# Designing a minibinder for a barnase inhibitor

The target is a barnase inhibitor from Solirubrobacterales, possibly just one domain of the full protein.

Target sequence: MSVLTDPATAATSTPVPVLQDRLDTLRAQAHELGFTIVDVDLHDHPGSADLVARFAGPLQFPDWVGSTLDALTDALRDLSWHEAPGYLVVVDGPRDPRLAGVLQDAAEFQAQDGIPFWGVWVVPPPQTGP

The binder is a helical miniprotein of 73 residues.

Starting sequence: SEEEKELQKLMEAVIDFHDKMLDFNLSKEERKTLIKDTEEKLEEVKKFYEKNPSEEAESLIELAKDMLEFLQQ

Computed backbone of the complex, before any changes:
Amino acid sequence: MSVLTDPATAATSTPVPVLQDRLDTLRAQAHELGFTIVDVDLHDHPGSADLVARFAGPLQFPDWVGSTLDALTDALRDLSWHEAPGYLVVVDGPRDPRLAGVLQDAAEFQAQDGIPFWGVWVVPPPQTGP
Amino acid sequence: SEEEKELQKLMEAVIDFHDKMLDFNLSKEERKTLIKDTEEKLEEVKKFYEKNPSEEAESLIELAKDMLEFLQQ
Repeated sequence: MSVLTDPATAATSTPVPVLQDRLDTLRAQAHELGFTIVDVDLHDHPGSADLVARFAGPLQFPDWVGSTLDALTDALRDLSWHEAPGYLVVVDGPRDPRLAGVLQDAAEFQAQDGIPFWGVWVVPPPQTGP
Repeated sequence: SEEEKELQKLMEAVIDFHDKMLDFNLSKEERKTLIKDTEEKLEEVKKFYEKNPSEEAESLIELAKDMLEFLQQ
């Protein structure tokens, strides 16, 4: 069994800093397990509404989910409208402690229902020169 | 250059520690050792950066700090 399927490990590990060149393996494992994968780019410094929208599409948020981080927190705790054996959220961009807290909270709540929820933060590999 | 070779060694060490961190099966003792090793390497990279500023060294410092934050939570 892949460690990805362990909700408790996901909850204690989220969010995980992962080198960019390790992501292809992680995505392949999540895909094989049937996980929903969400890619979130923060390099354009999105406000709360735009950030929530980046989750809302891939996770098919109902219209009643608002555009605040509190609404995102509530939605990620639930996800009953998008049942999956697990979730992998890949965040690329500047660290945002509030989003990190949202992901950690989601992982803890989903683990209570036996669902692995993994949040990872992309770290670009250091260049080695020419 | 000697500076490029030193940076390469530091990168390889931190990346190795990062791969160990991703094992997720570390014992309590292994986790403590990894924290200590990463802290020592972070200080080596910081000293290298003071003498040889670069985006690569700065990124390596940030990686090591992120790893420590993760390992110590």

The site centers on the target's V16, P17, V18 and L19, a hydrophobic stretch of strand. Around it lie helix residues such as V3, T9, S13 and R22, strand residues W118 and V123, and a loop running from P126 to G129. The binder meets this surface with its first and third helices and a loop.

All structures here are modeled, so read every effect on binding as a prediction. Each mutant carries one substitution in the binder and is compared with the template, meaning the best design so far.

1. Is L to H at position 22 a neutral change for binding? No, it is predicted to be very detrimental. L22, on the binder's first helix, rests against the target's V18, while the mutant finds no reliable binding pose. A polar ring is probably a poor partner for that greasy valine.

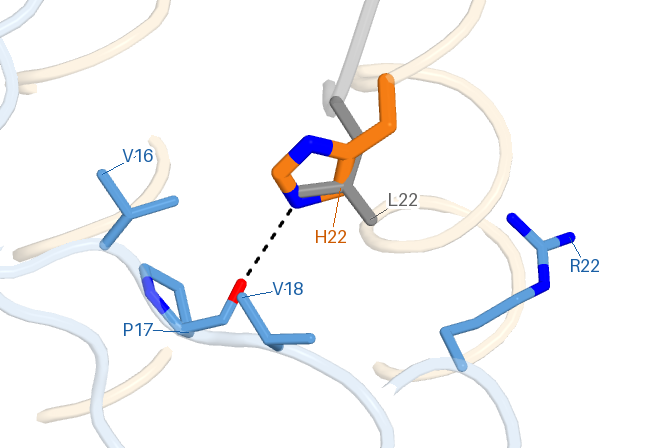
L to H at binder position 22 near target V18 and R22, with the old side chain gray, the new one orange and target residues blue, as in all close-ups. The close-ups each come from a single predicted structure, whose polar contacts are dashed; the text goes by what most predictions agree on, which may be fewer bonds.

2. Should we worry that M to Y at position 11 might hurt binding? Yes, binding is predicted to worsen. From the first helix, M11 lies along the target's P126, Q127 and T128, but tyrosine keeps only P126. A flexible chain seems to follow this loop better than a rigid ring.

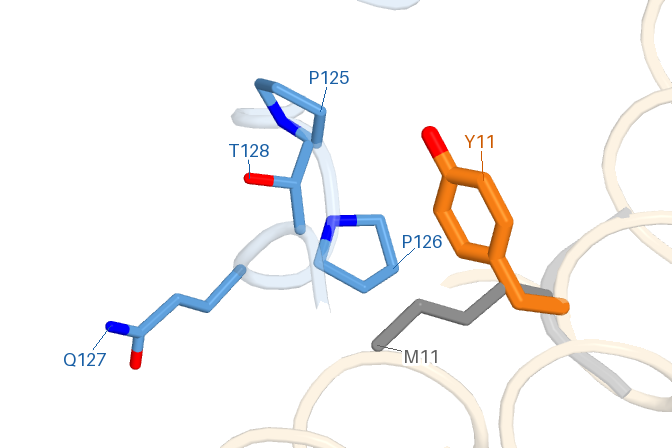
M to Y at binder position 11, with target P126, Q127 and T128.

3. If we swap F to A at position 24, does the binder hold on any differently? Yes, its predicted hold is far weaker. F24 reaches from the binder's loop into a patch formed by the target's V3, T9, S13, V16 and W118. With alanine, no dependable pose emerges, likely because a methyl group leaves that patch unfilled.

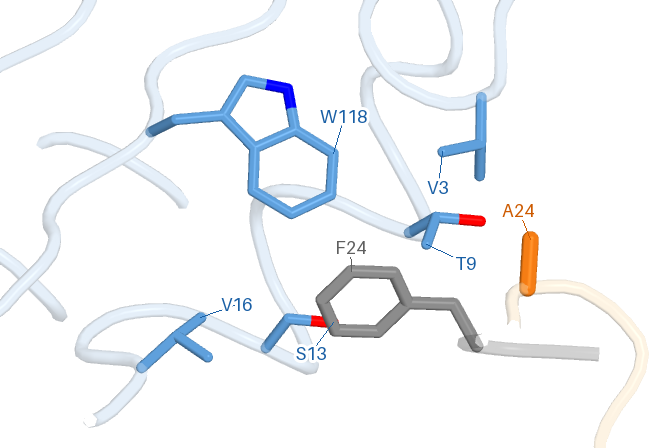
F to A at binder position 24, overlaid on the template's pose, with target V3, V16 and W118.

4. Should F to Y at position 24 count as a gain in binding? No, it is a large predicted loss. Tyrosine only adds a hydroxyl to the ring that meets the target's V16 and W118, yet the complex becomes uncertain. The patch may lack room or a hydrogen-bond partner for it.

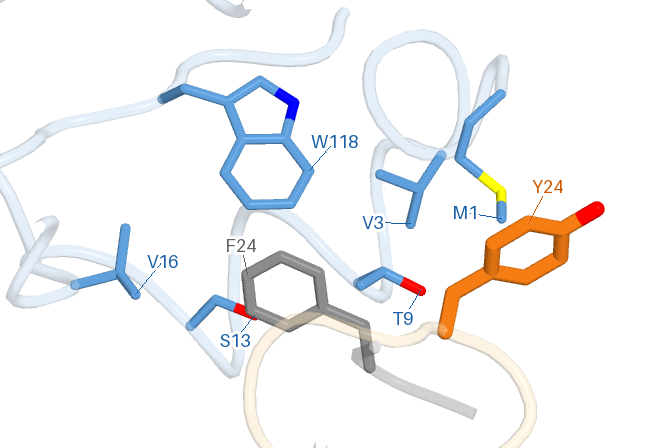
F to Y at binder position 24, with target V3, V16 and W118.

5. Does the mutant with H to W at position 18 bind more or less avidly than the template? Far less avidly, by prediction. H18, on the first helix, hydrogen-bonds to the backbone of the target's P17 and L19 and nestles against V18 and L19. Tryptophan yields no convincing pose, perhaps because its larger ring cannot reproduce that geometry.

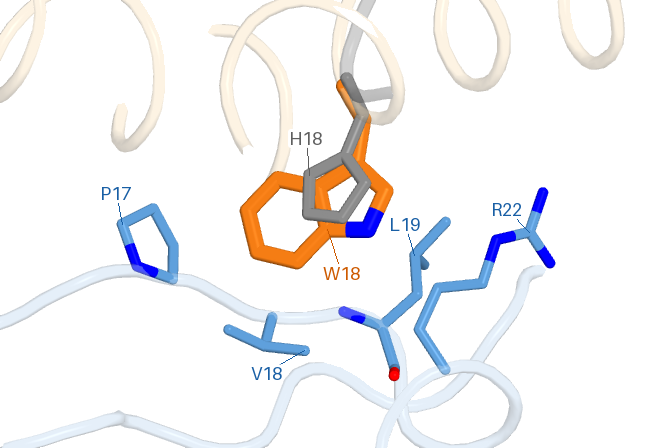
H to W at binder position 18, overlaid on the template's pose, with target P17, V18 and L19.

6. Is E to F at position 56 neutral for binding? No, it is predicted to be detrimental. E56, on the third helix, touches the target's Q127. Phenylalanine keeps that contact and adds P126, but the binder's M11 loses Q127. The ring may disturb how the target's loop sits against the binder.

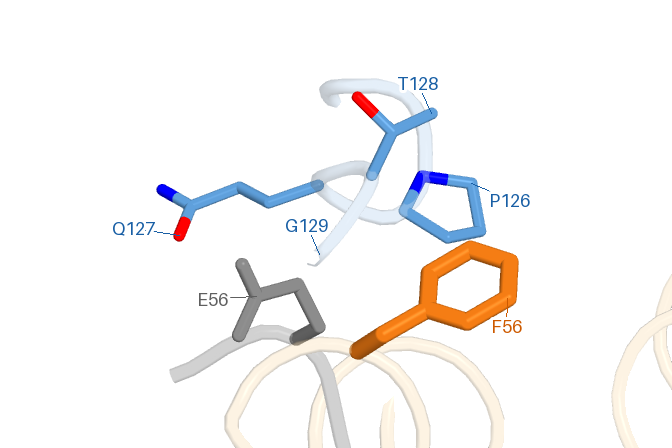
E to F at binder position 56, with target P126 and Q127.

7. Is there reason to fear that F to L at position 24 harms binding? No, it is predicted to enhance it. Leucine keeps the target's S13 and W118 while giving up V3, T9 and V16. Elsewhere, the binder's E56 picks up T128 and M11 loses Q127. These contacts do not explain the gain, though a smaller hydrophobic side chain may seat more comfortably. This mutant becomes the template.

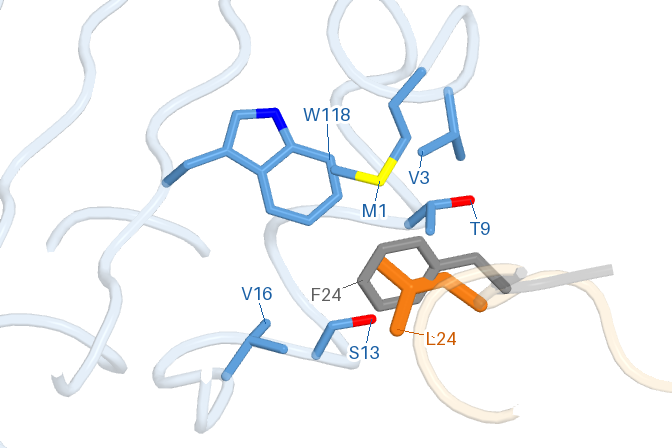
F to L at binder position 24, with target S13, V16 and W118.

8. With F to R at position 70, does the binder's grip change? Yes, it is predicted to loosen greatly. F70, on the third helix, covers the target's S13, V16 and P17, whereas arginine leaves the binder without a trustworthy pose. Burying a charge against this mostly nonpolar surface is probably costly.

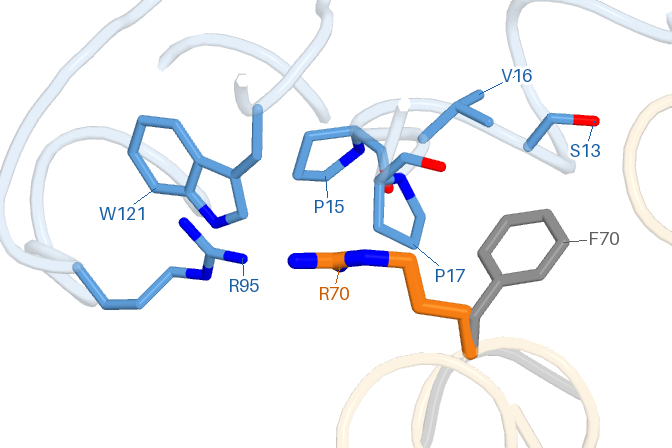
F to R at binder position 70, overlaid on the template's pose, with target S13, V16 and P17.

9. Does E to I at position 56 gain binding? No, predicted binding is about the same. In this template, E56 touches the target's Q127 and T128 and hydrogen-bonds to the backbone of G129. Isoleucine keeps the packing without the bond, suggesting that the bond contributes little. The template keeps E56.

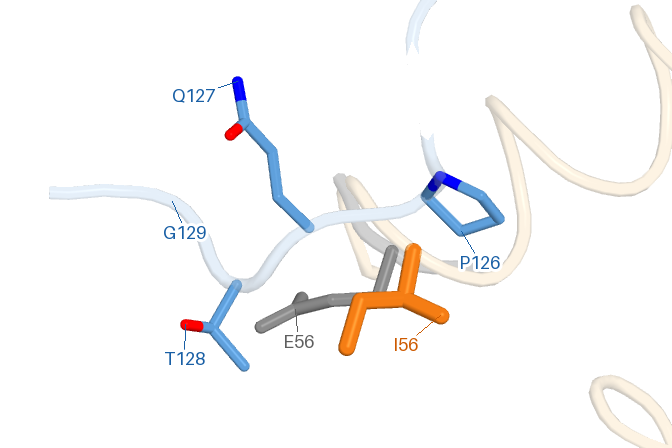
E to I at binder position 56, with target Q127, T128 and G129.

10. Does D to E at position 19 make binding more or less avid? Less avid, the prediction says. D19, on the first helix, forms a salt bridge with the target's R22, and glutamate does too. Meanwhile, the binder's M11 regains Q127 and E56 loses T128. The contacts offer no clear cause, but a longer side chain may pay more to hold the same bridge still.

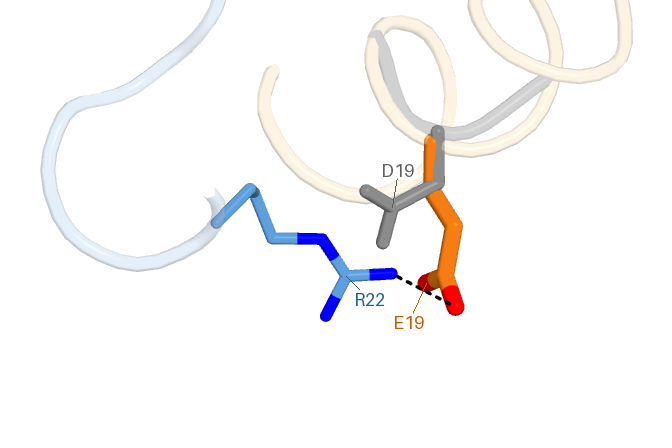
D to E at binder position 19, with target R22.

11. Is I to W at position 15 a neutral substitution? No, predicted binding falls sharply. I15, on the first helix, sits against the target's L19, a natural pairing of aliphatic side chains. The tryptophan mutant has no credible pose, so the space may be too tight for its double ring.

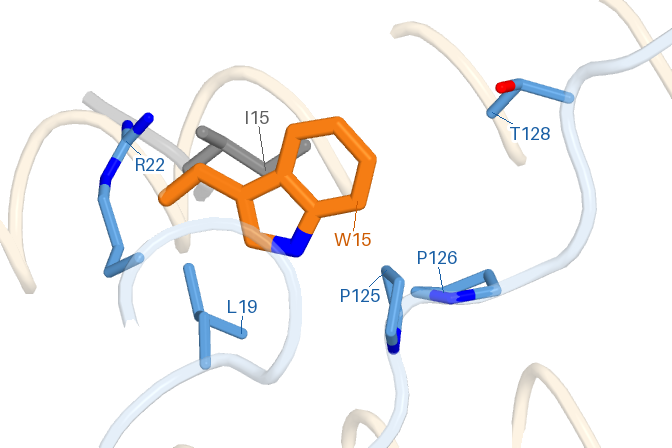
I to W at binder position 15, with target L19, R22 and P126.

12. Should L to E at position 22 worry us? Yes, binding is predicted to be much worse. Glutamate replaces the leucine lying against the target's V18, and the pose becomes unreliable. Together with the histidine result, this suggests that the spot needs a nonpolar side chain.

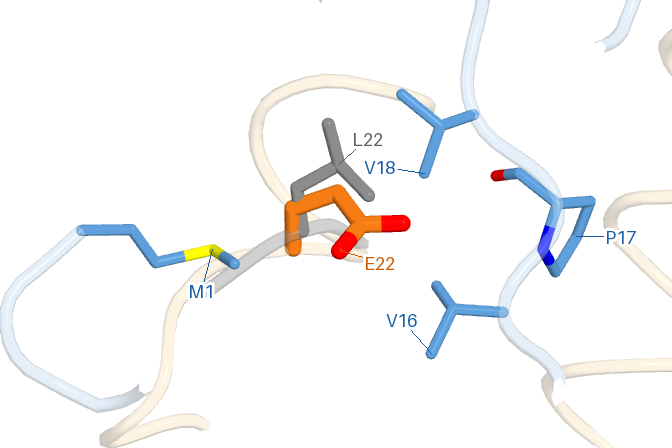
L to E at binder position 22, overlaid on the template's pose, with target P17 and V18.

13. If we swap L to I at position 24, does the binder hold on differently? Yes, it loses much of its predicted hold. L24 contacts the target's S13 and W118, but its isomer gives no settled pose. Isoleucine branches closer to the backbone, which may strain the binder's loop or miss the patch. Hydrophobicity alone appears insufficient here.

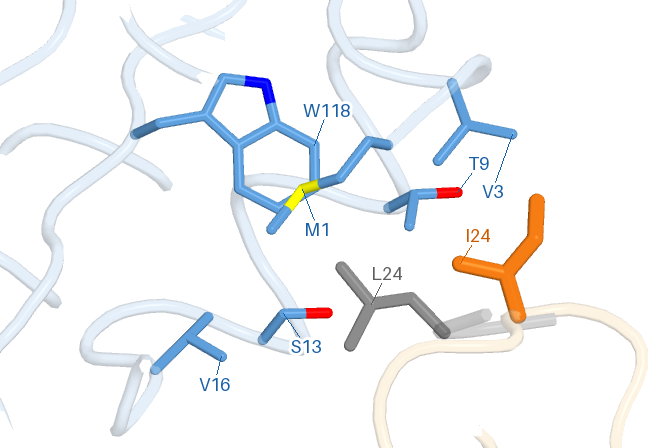
L to I at binder position 24, with target S13 and W118.

14. Should H to M at position 18 be considered a gain in binding? No, a large loss is predicted. In this template, H18 touches the target's V18 and L19 and hydrogen-bonds to the L19 backbone. Methionine could supply packing but hardly that bond, which may be why no firm pose appears.

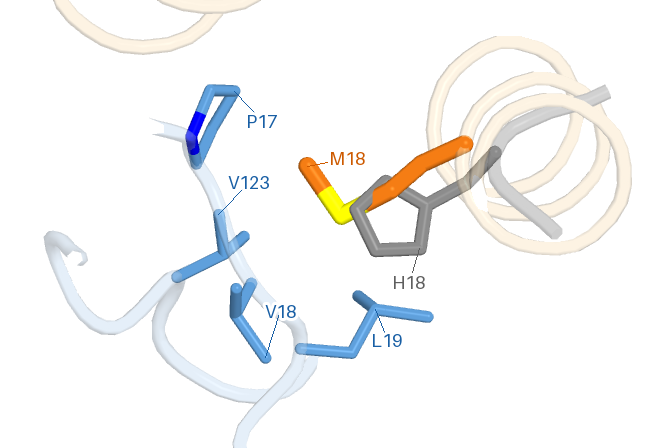
H to M at binder position 18, with target V18 and L19.

15. Is the mutant with F to M at position 70 a more or less avid binder? More avid, by prediction. Methionine covers the same target residues as phenylalanine: S13, V16 and P17. Elsewhere, the binder's L22 reaches R22, E69 forms a salt bridge with R95, and Q73 hydrogen-bonds to the T12 backbone, while S59 loses P126 and L63 loses L19. A flexible nonpolar chain may let the third helix settle into a better position. This mutant becomes the template, keeping L24.

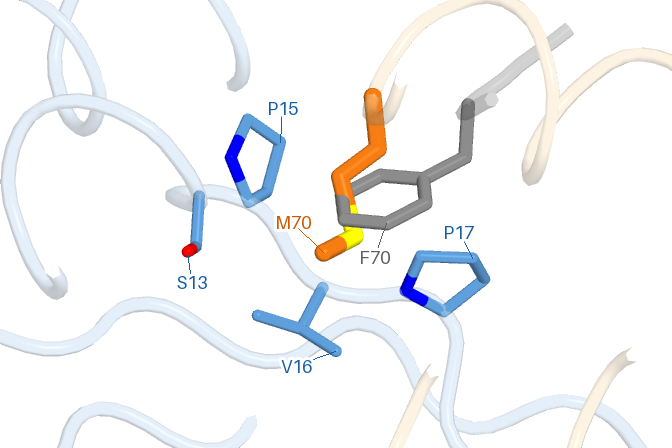
F to M at binder position 70, with target S13, V16 and P17.

16. Is H to Y at position 18 neutral as far as binding goes? No, it is predicted to be highly detrimental. Here H18 bonds to the backbone of the target's P17 and L19, and tyrosine gives no dependable pose. Like tryptophan and methionine, it presumably cannot put polar atoms where histidine's compact ring does.

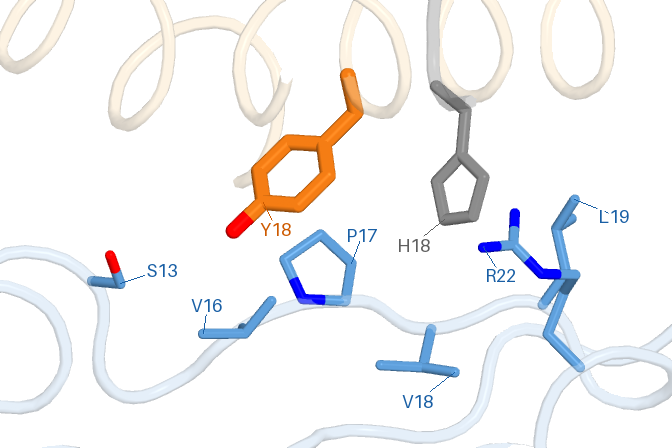
H to Y at binder position 18, with target P17, V18 and L19.

17. Should we be worried about E to S at position 56? No, predicted binding is roughly unchanged. E56 leans on the target's Q127, while serine hydrogen-bonds to that residue's backbone. The position seems tolerant of varied chemistry, with bulky phenylalanine the exception among those tried. The template stays as it is.

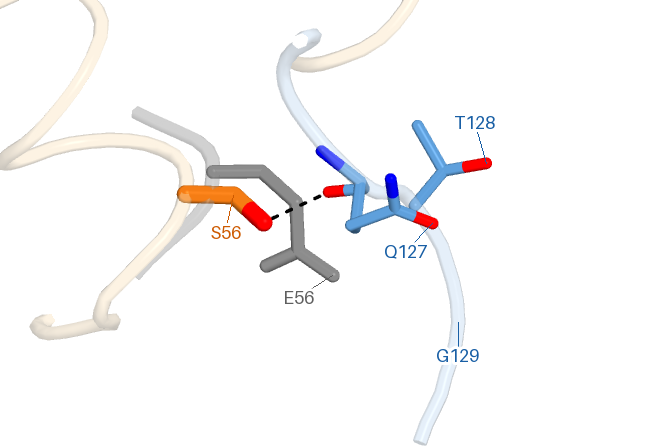
E to S at binder position 56, with target Q127.

The best design carries F to L at position 24 and F to M at position 70. It is predicted to bind far better than the starting design, with a confidently modeled interface.

Final sequence: SEEEKELQKLMEAVIDFHDKMLDLNLSKEERKTLIKDTEEKLEEVKKFYEKNPSEEAESLIELAKDMLEMLQQ

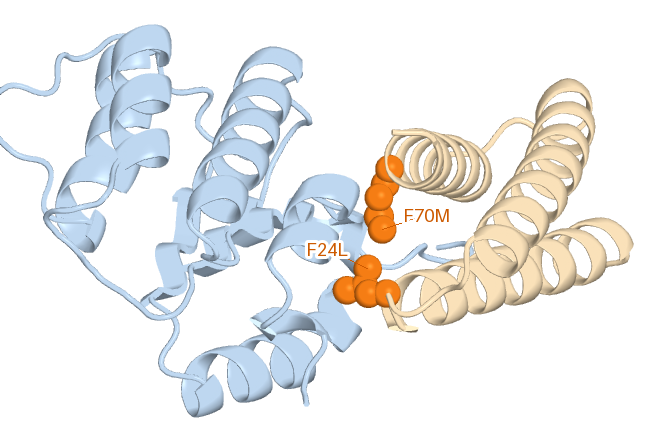
The final complex, with the target pale blue, the binder pale orange and the substituted side chains at positions 24 and 70 as orange spheres.

So what does this target want? The predictions favor a binder that grips the strand from V16 to L19 with histidine at position 18, bonding to the target's backbone. Flanking it, they favor aliphatic side chains: I15 against the target's L19 and L22 against its V18. Leucine is preferred at position 24, ending up against the target's V3 and W118, and methionine at position 70, over S13, V16 and P17. Phenylalanine works at both, but less well.

Around that core, the predictions prefer aspartate to glutamate at position 19, opposite the target's R22, and methionine to tyrosine at position 11, beside P126. Position 56 accepts glutamate, isoleucine or serine. The binder's D66 and E69 also pair with the target's R95 in the final model, though no mutant tests them.

The predictions disfavor polar or charged side chains at position 22, arginine at 70, and every tested replacement for H18. They also argue against bulky rings at 11, 15 and 56, and against alanine, tyrosine or isoleucine at 24, where exact shape seems to matter as much as hydrophobicity.